The binder covers an exposed strand near the C-terminus of a UspA domain protein, along with the neighbouring loops and one face of a nearby helix. It is a minibinder of 84 residues. Every structure here is modelled, and every effect on binding is a computational judgement of the predicted interface, not a measurement.

Target sequence: MYSHILFPTDGSDCADAALDHAIEHARTYDATLVALYVADVREVGYAAPALSLERVREALLESGEQVLDRVAQAAREAGVEVETVVTEGTPASEIIRHADEREVDLVVMGTHGRSGIDRYLIGSVAERVVRGSDAPVLTVRQESS

Starting binder sequence: GEKEFSIIFRDRKNGEWIRLAASAKNLEKLIRASSGDKKFSEKDRKRLRAFLDVIKRLAKKYGRKATVKLFDSSNGRLKLRITA

Co-folded model of the target and the binder:
Amino acid sequence: MYSHILFPTDGSDCADAALDHAIEHARTYDATLVALYVADVREVGYAAPALSLERVREALLESGEQVLDRVAQAAREAGVEVETVVTEGTPASEIIRHADEREVDLVVMGTHGRSGIDRYLIGSVAERVVRGSDAPVLTVRQESS
Amino acid sequence: GEKEFSIIFRDRKNGEWIRLAASAKNLEKLIRASSGDKKFSEKDRKRLRAFLDVIKRLAKKYGRKATVKLFDSSNGRLKLRITA
Repeated sequence: MYSHILFPTDGSDCADAALDHAIEHARTYDATLVALYVADVREVGYAAPALSLERVREALLESGEQVLDRVAQAAREAGVEVETVVTEGTPASEIIRHADEREVDLVVMGTHGRSGIDRYLIGSVAERVVRGSDAPVLTVRQESS
Repeated sequence: GEKEFSIIFRDRKNGEWIRLAASAKNLEKLIRASSGDKKFSEKDRKRLRAFLDVIKRLAKKYGRKATVKLFDSSNGRLKLRITA
């Protein structure tokens, strides 16, 4: 009955809280955790025009591999089967694409928190994923102090 | 804009807010599949069952006692109820 849970991450502290929830659900449903890192080369390159896009891509891919190594280690320590995917593109589009291709049952992701209500419990990326994906989305926000 | 279903839970112990959300369009698709509409696949029905299971687990974990009913098939409307 279970297949895949997609866990998109940028390696932030908000993503770490969501990782615990993703692992818990994957273990409960005997599902494979698919950890996804999206390198948004154009967004970073636009913000730092002095750098070549090749240098930006290389740095983001290396960072993504390091983030996903930590995720994979945590999943294996919990007895959860894990796949890691580093891809390039716009975060929401790539998350939707991978969710659809694997027909995932759930997307679990973090969002950077601001104090407040529903509008701050879902970031612009998560909002786009909810609208564009067949899978439900679980977002986790840690309160800041 | 598009309408969304969402439920929000508070984990006071860990200082977390958890939101489960789905588009209303996709949720309506899954509900129609559960009512036996031949246009929808068994995979769509499995997805609905999985979604319901997530809601029930979160409701139990965070202290909301719930009977979850996603639709009233007699009128075809989407209906979600969490009741004690």

In the starting model, binder strand 2 pairs with the target strand: binder G15, W17, R19 and A21 form backbone hydrogen bonds with target E143, R141, T139 and V137, respectively. Binder helix 1 meets the target loop at S133 and D134, while binder helix 2 reaches from target E103 and P136 to the helix carrying E24, T28 and Y29. Each step mutates the working design, the best binder so far.

## Step 1: W17Y

In silico, W17Y should lower affinity for the target. On binder strand 2, W17 lies against target L121, R141 and E143 and hydrogen-bonds to E143. The tyrosine variant cannot be placed reliably, so it is only an inference that a smaller ring tipped with a hydroxyl suits this patch less well. W17 stays.

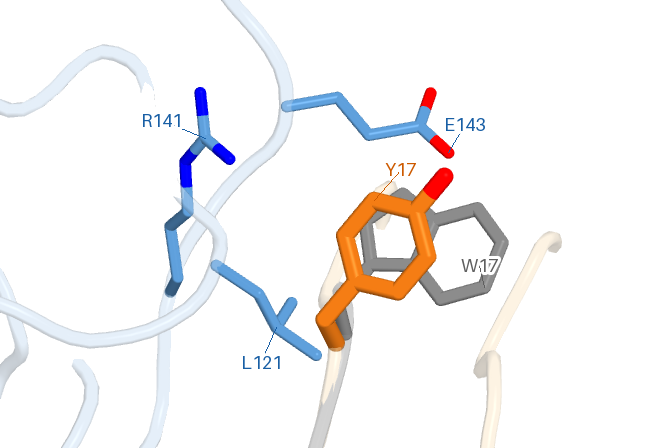
W17Y, with the old side chain in gray, the new one in orange, and target L121, R141 and E143 in blue. Throughout, dashed lines are the polar contacts of just the one model drawn; the text counts only contacts that most of the models share.

## Step 2: R57L

For R57L, the predicted outcome is a binder likely looser than the working design. R57, on binder helix 2, touches target T28 and hydrogen-bonds to it. Leucine is shorter and has no polar tip, which may explain the loss, though the variant's pose is uncertain. R57 is kept.

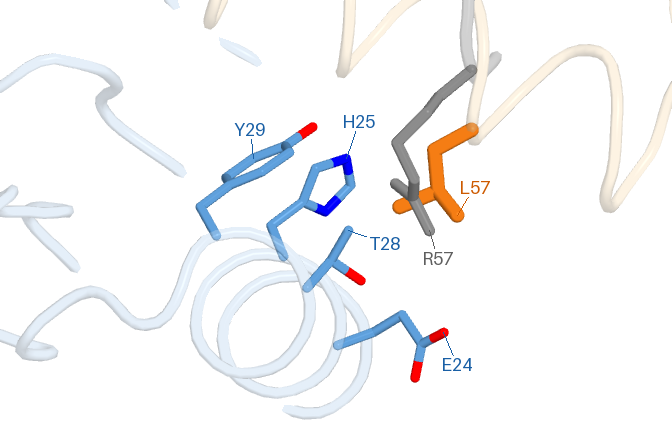
R57L beside target E24, H25, T28 and Y29.

## Step 3: K29F

Computed for K29F: weaker binding to the target. K29, on binder helix 1, only grazes target D134, and the variant gives no dependable pose, so contacts explain little. A positive charge may simply suit that acidic neighbour better than an aromatic ring does. The mutation is dropped.

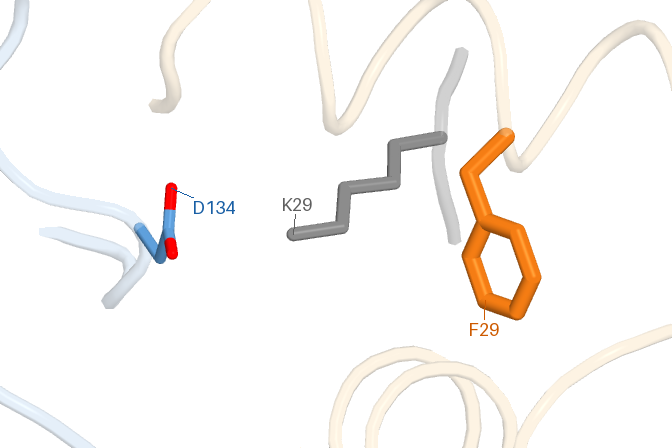
K29F near target D134.

## Step 4: E16D

In our computational screen, E16D is predicted to weaken binding greatly. E16, on binder strand 2, hydrogen-bonds to target H21 and rests against V140. Aspartate keeps the charge but is one methylene shorter, suggesting that reach matters, although no trustworthy pose confirms this. E16 is retained.

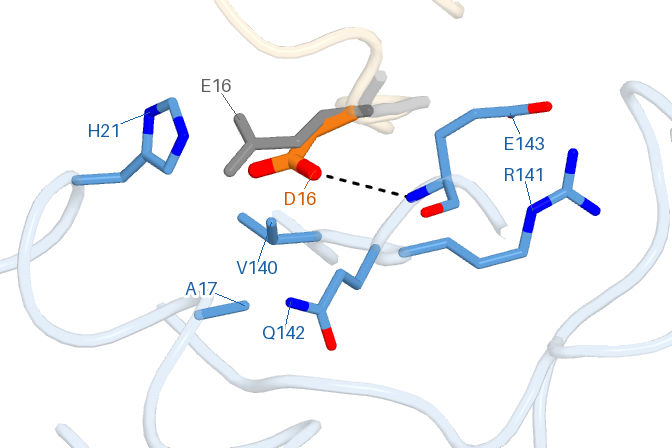
E16D with target H21, V140 and Q142.

## Step 5: I8R and A22R

Predicted affinity for I8R with A22R: compromised. Binder I8, on strand 1, contacts target L121, and binder A22, on strand 2, contacts target P136. Long, charged arginines plausibly fit these nonpolar contacts poorly, but the variant has no reliable pose and neither mutation is tested alone. Both are discarded.

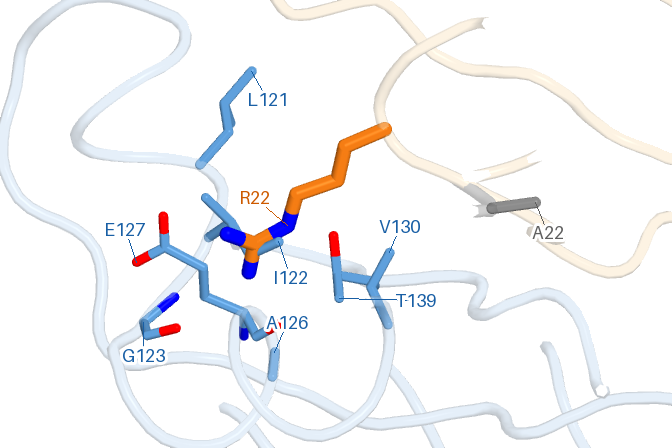
A22R, with the variant laid onto the earlier design's pose and target residues including L121, I122, E127 and V130.

## Step 6: R10Y

The R10Y variant shows poorer predicted binding. R10, on binder strand 1, forms a salt bridge with target E143. The variant's placement is unresolved, but neutral tyrosine cannot supply that charge pairing, a likely cost. The working design keeps R10.

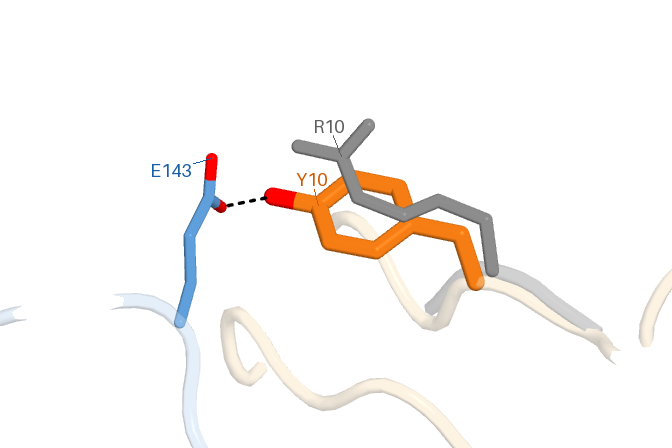
R10Y next to target E143.

## Step 7: D53A

In silico, D53A should reduce affinity for the target. D53, on binder helix 2, sits against target Y29. Alanine removes the carboxylate, which may suit the polar edge of the tyrosine, but without a credible pose this is tentative. D53 remains.

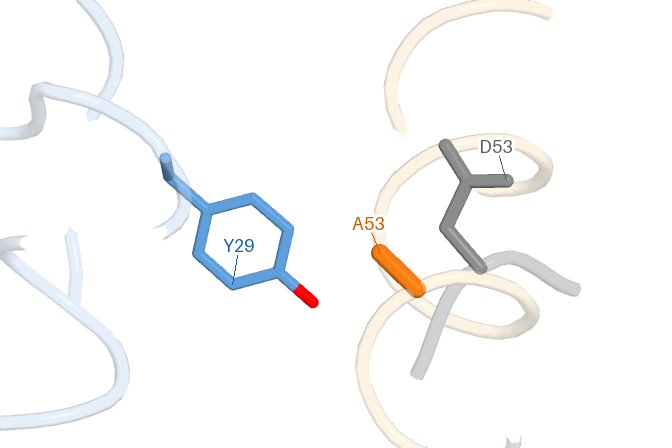
D53A beside target Y29.

## Step 8: D44A

For D44A, the predicted outcome is a binder likely tighter than the working design. Neither residue at this helix 2 position makes lasting contact with the target, and binder K43 loses its packing against target E103, so the contacts do not explain the gain. Alanine favors helices more than aspartate does and may steady the binder's own fold. D44A is carried forward.

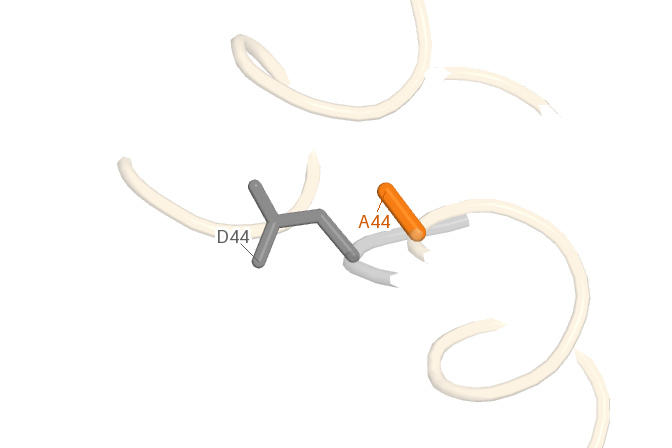
D44A, with no target residue close enough to be drawn.

## Step 9: D53V

Computed for D53V: much weaker binding to the target. Binder D53 now only brushes target Y29, too little to explain so large a loss, and the variant cannot be positioned with confidence. Both nonpolar replacements fare worse, hinting that the carboxylate matters; valine's branching may also strain helix 2. The mutation is set aside.

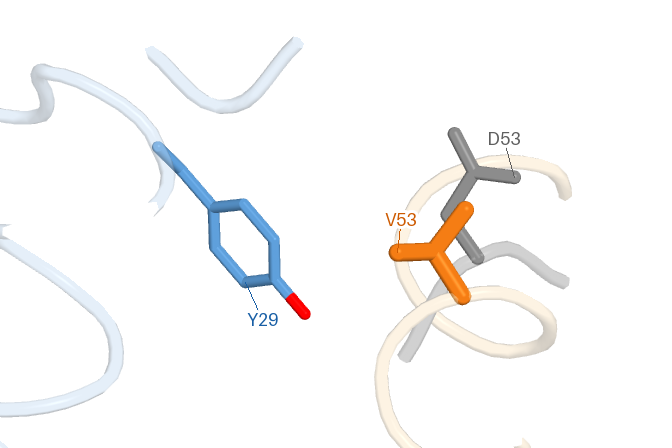
D53V beside target Y29.

## Step 10: E16Q

In our computational screen, E16Q is predicted to strengthen binding. Binder Q16 keeps the hydrogen bond to target H21 and the contact with V140, and adds both packing and a hydrogen bond with Q142. The backbone of binder G15 also gains a hydrogen bond to target Q142. Glutamine has glutamate's reach, and its amide can donate as well as accept, which probably lets it serve both partners. E16Q joins the working design.

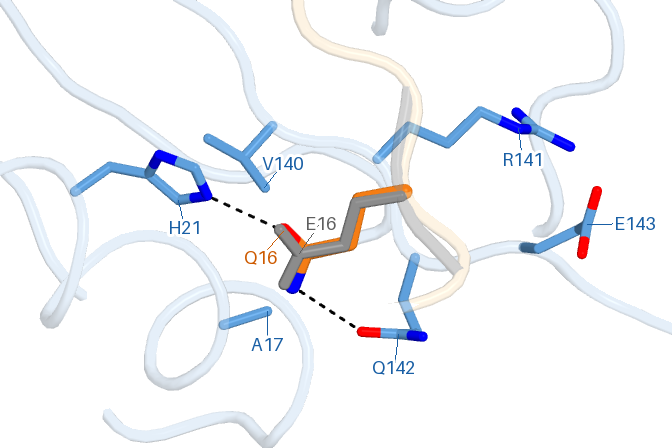
E16Q among target H21, V140 and Q142.

## Step 11: L20P and A21T

Predicted affinity for L20P with A21T: severely compromised. On strand 2, binder L20 contacts target L138, while binder A21 touches target V130 and pairs with the backbone of V137. No reliable pose emerges. Proline lacks a backbone NH and tends to disrupt strands, but its effect cannot be separated from that of the threonine. Neither is kept.

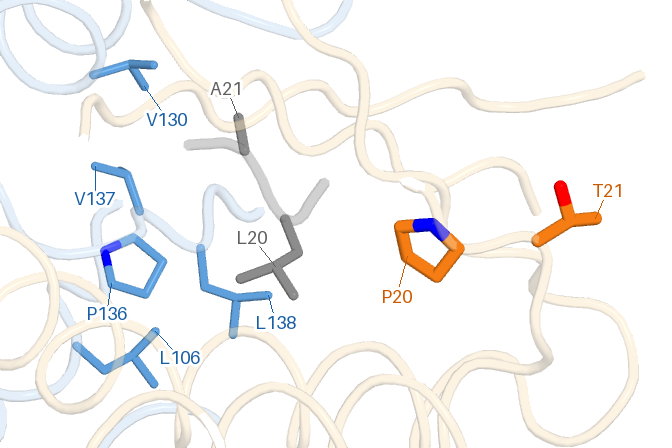
L20P and A21T laid onto the earlier design's pose, with target L106, V130, P136, V137 and L138.

## Step 12: L20M

The L20M variant shows essentially unchanged predicted binding. Binder M20 keeps leucine's contact with target L138 and also reaches L106 and P136. This nonpolar patch seems to accept either side chain, with the added contact perhaps offset by the cost of ordering a flexible methionine. L20 stays.

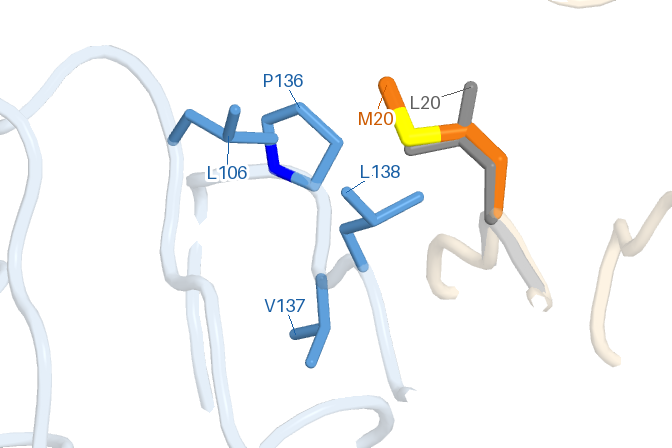
L20M with target L106, P136, V137 and L138.

## Step 13: D11E and Q16F

In silico, D11E with Q16F should sharply lower affinity for the target. Binder D11, on strand 1, has only marginal contact with target H21, whereas binder Q16 hydrogen-bonds to target H21 and Q142. A phenyl ring cannot make those bonds, a plausible cause, though the pose is uncertain and D11E may contribute. Both are dropped.

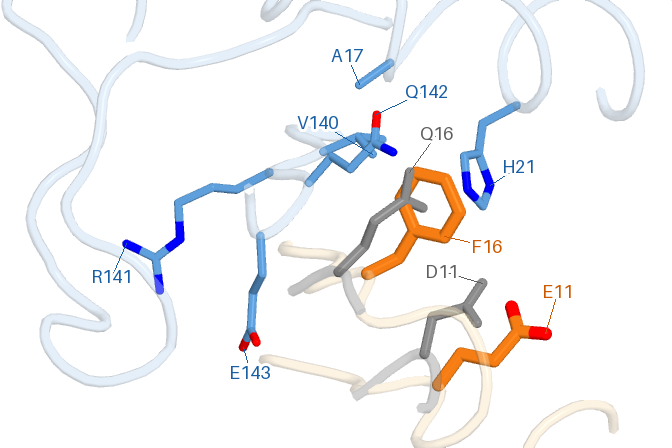
Q16F and D11E near target H21, V140 and Q142.

## Step 14: W17F

For W17F, the predicted outcome is a binder likely on par with the working design. At this stage binder W17 leans on target L121; F17 instead lies against target R141 and E143, and both keep the backbone hydrogen bond with R141. The indole thus appears dispensable. Tyrosine's loss in step 1 may reflect its hydroxyl or the different background sequence. W17 is retained.

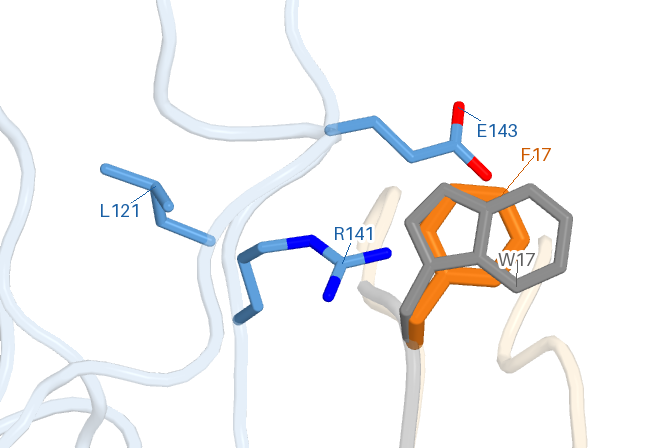
W17F with target L121, R141 and E143.

## Step 15: W17F and I18L

Computed for W17F with I18L: about the same binding to the target. Binder F17 touches target L121, R141 and E143 and preserves the backbone pairing. Next along the strand, L18 keeps isoleucine's contact with target H21 but trades L138 for V140, while binder V54 loses contact with target Y29. These conservative swaps seem to redistribute packing without net benefit, and neither is adopted.

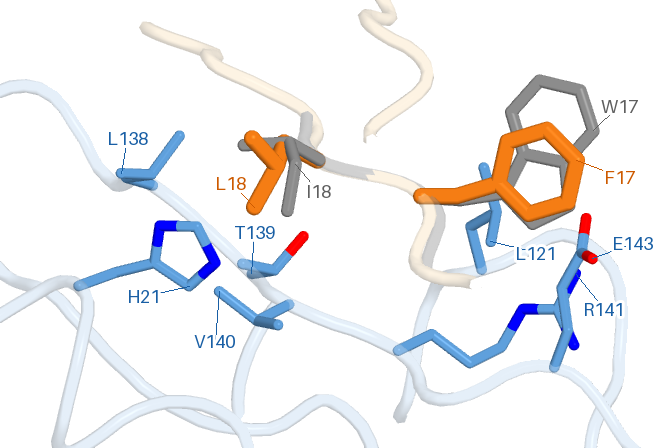
W17F and I18L with target H21, L121, L138, V140, R141 and E143.

## Step 16: R19N and R57K

In our computational screen, R19N with R57K is predicted to leave binding roughly unchanged. On binder strand 2, N19 keeps the contact with target I122 and the backbone bond to T139, but loses arginine's salt bridge with E127. Binder R57 now touches target T28 and Y29, and K57 retains only T28. Unlike leucine in step 2, lysine is long and positive, which may be why it is tolerated in this pair. Both arginines stay.

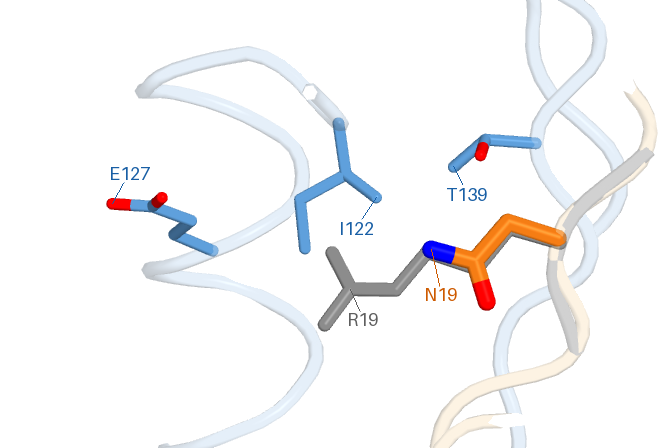
R19N with target I122, E127 and T139.

## Step 17: A21S and L30Y

Predicted affinity for A21S with L30Y: improved. Binder S21 preserves alanine's contact with target V130 and its backbone bond to V137. On binder helix 1, L30 has no persistent target contact, whereas Y30 lies against target D134 and P136 and hydrogen-bonds to the D134 backbone. Binder R47 gains packing against target D105, A135 and P136. A close approach of like charges between binder E4 and target E127 disappears, as does the contact of binder V54 with target Y29.

Tyrosine offers a ring for the proline and a hydroxyl for the loop backbone, a plausible source of the gain, but neither mutation is isolated. Both are carried forward.

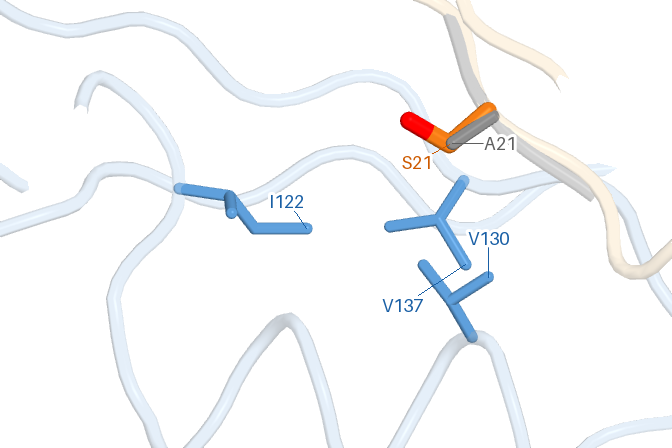
A21S with target I122, V130 and V137.

## The resulting design

The best design carries E16Q, A21S, L30Y and D44A. Its interface is modelled with confidence, and its predicted binding is far better than that of the starting binder.

Final binder sequence: GEKEFSIIFRDRKNGQWIRLSASAKNLEKYIRASSGDKKFSEKARKRLRAFLDVIKRLAKKYGRKATVKLFDSSNGRLKLRITA

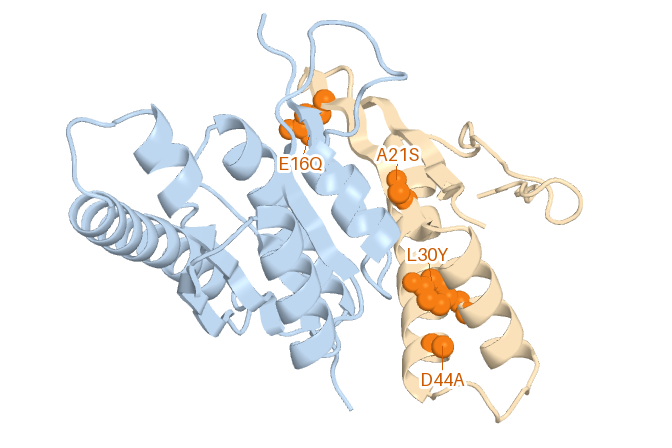
The whole final complex, with the target in pale blue, the binder in pale orange, and side chains that differ from the start as orange spheres.

## What this target wants from a binder

The predictions favor an unbroken binder strand whose positions 15, 17, 19 and 21 pair with the target backbone between V137 and E143. Along it, position 16 does best with glutamine, long and polar enough to link target H21 and Q142. Binder position 17 suits tryptophan or phenylalanine, and positions 18 and 20 suit aliphatic side chains or, at 20, methionine, over target L138 and V140. The favored designs keep binder positions 21 and 22 small.

Around that strand, the predictions favor complementary charge: in the final model, binder R10 pairs with target E143, K29 with D134, K43 with E103, and R57 and K61 with E24. Binder Y30, introduced together with S21, joins R47 and F51 around target P136. On binder helix 2, alanine is favored at 44 and aspartate at 53, although contacts explain neither preference well.

The predictions argue against shortening binder position 16, placing tyrosine at 10 or 17, and replacing the charged residues at 29, 53 or 57 with nonpolar ones. On the weaker evidence of paired mutations, they also discourage an aromatic ring at 16, proline within the pairing strand, and arginine at the nonpolar contacts made by positions 8 and 22.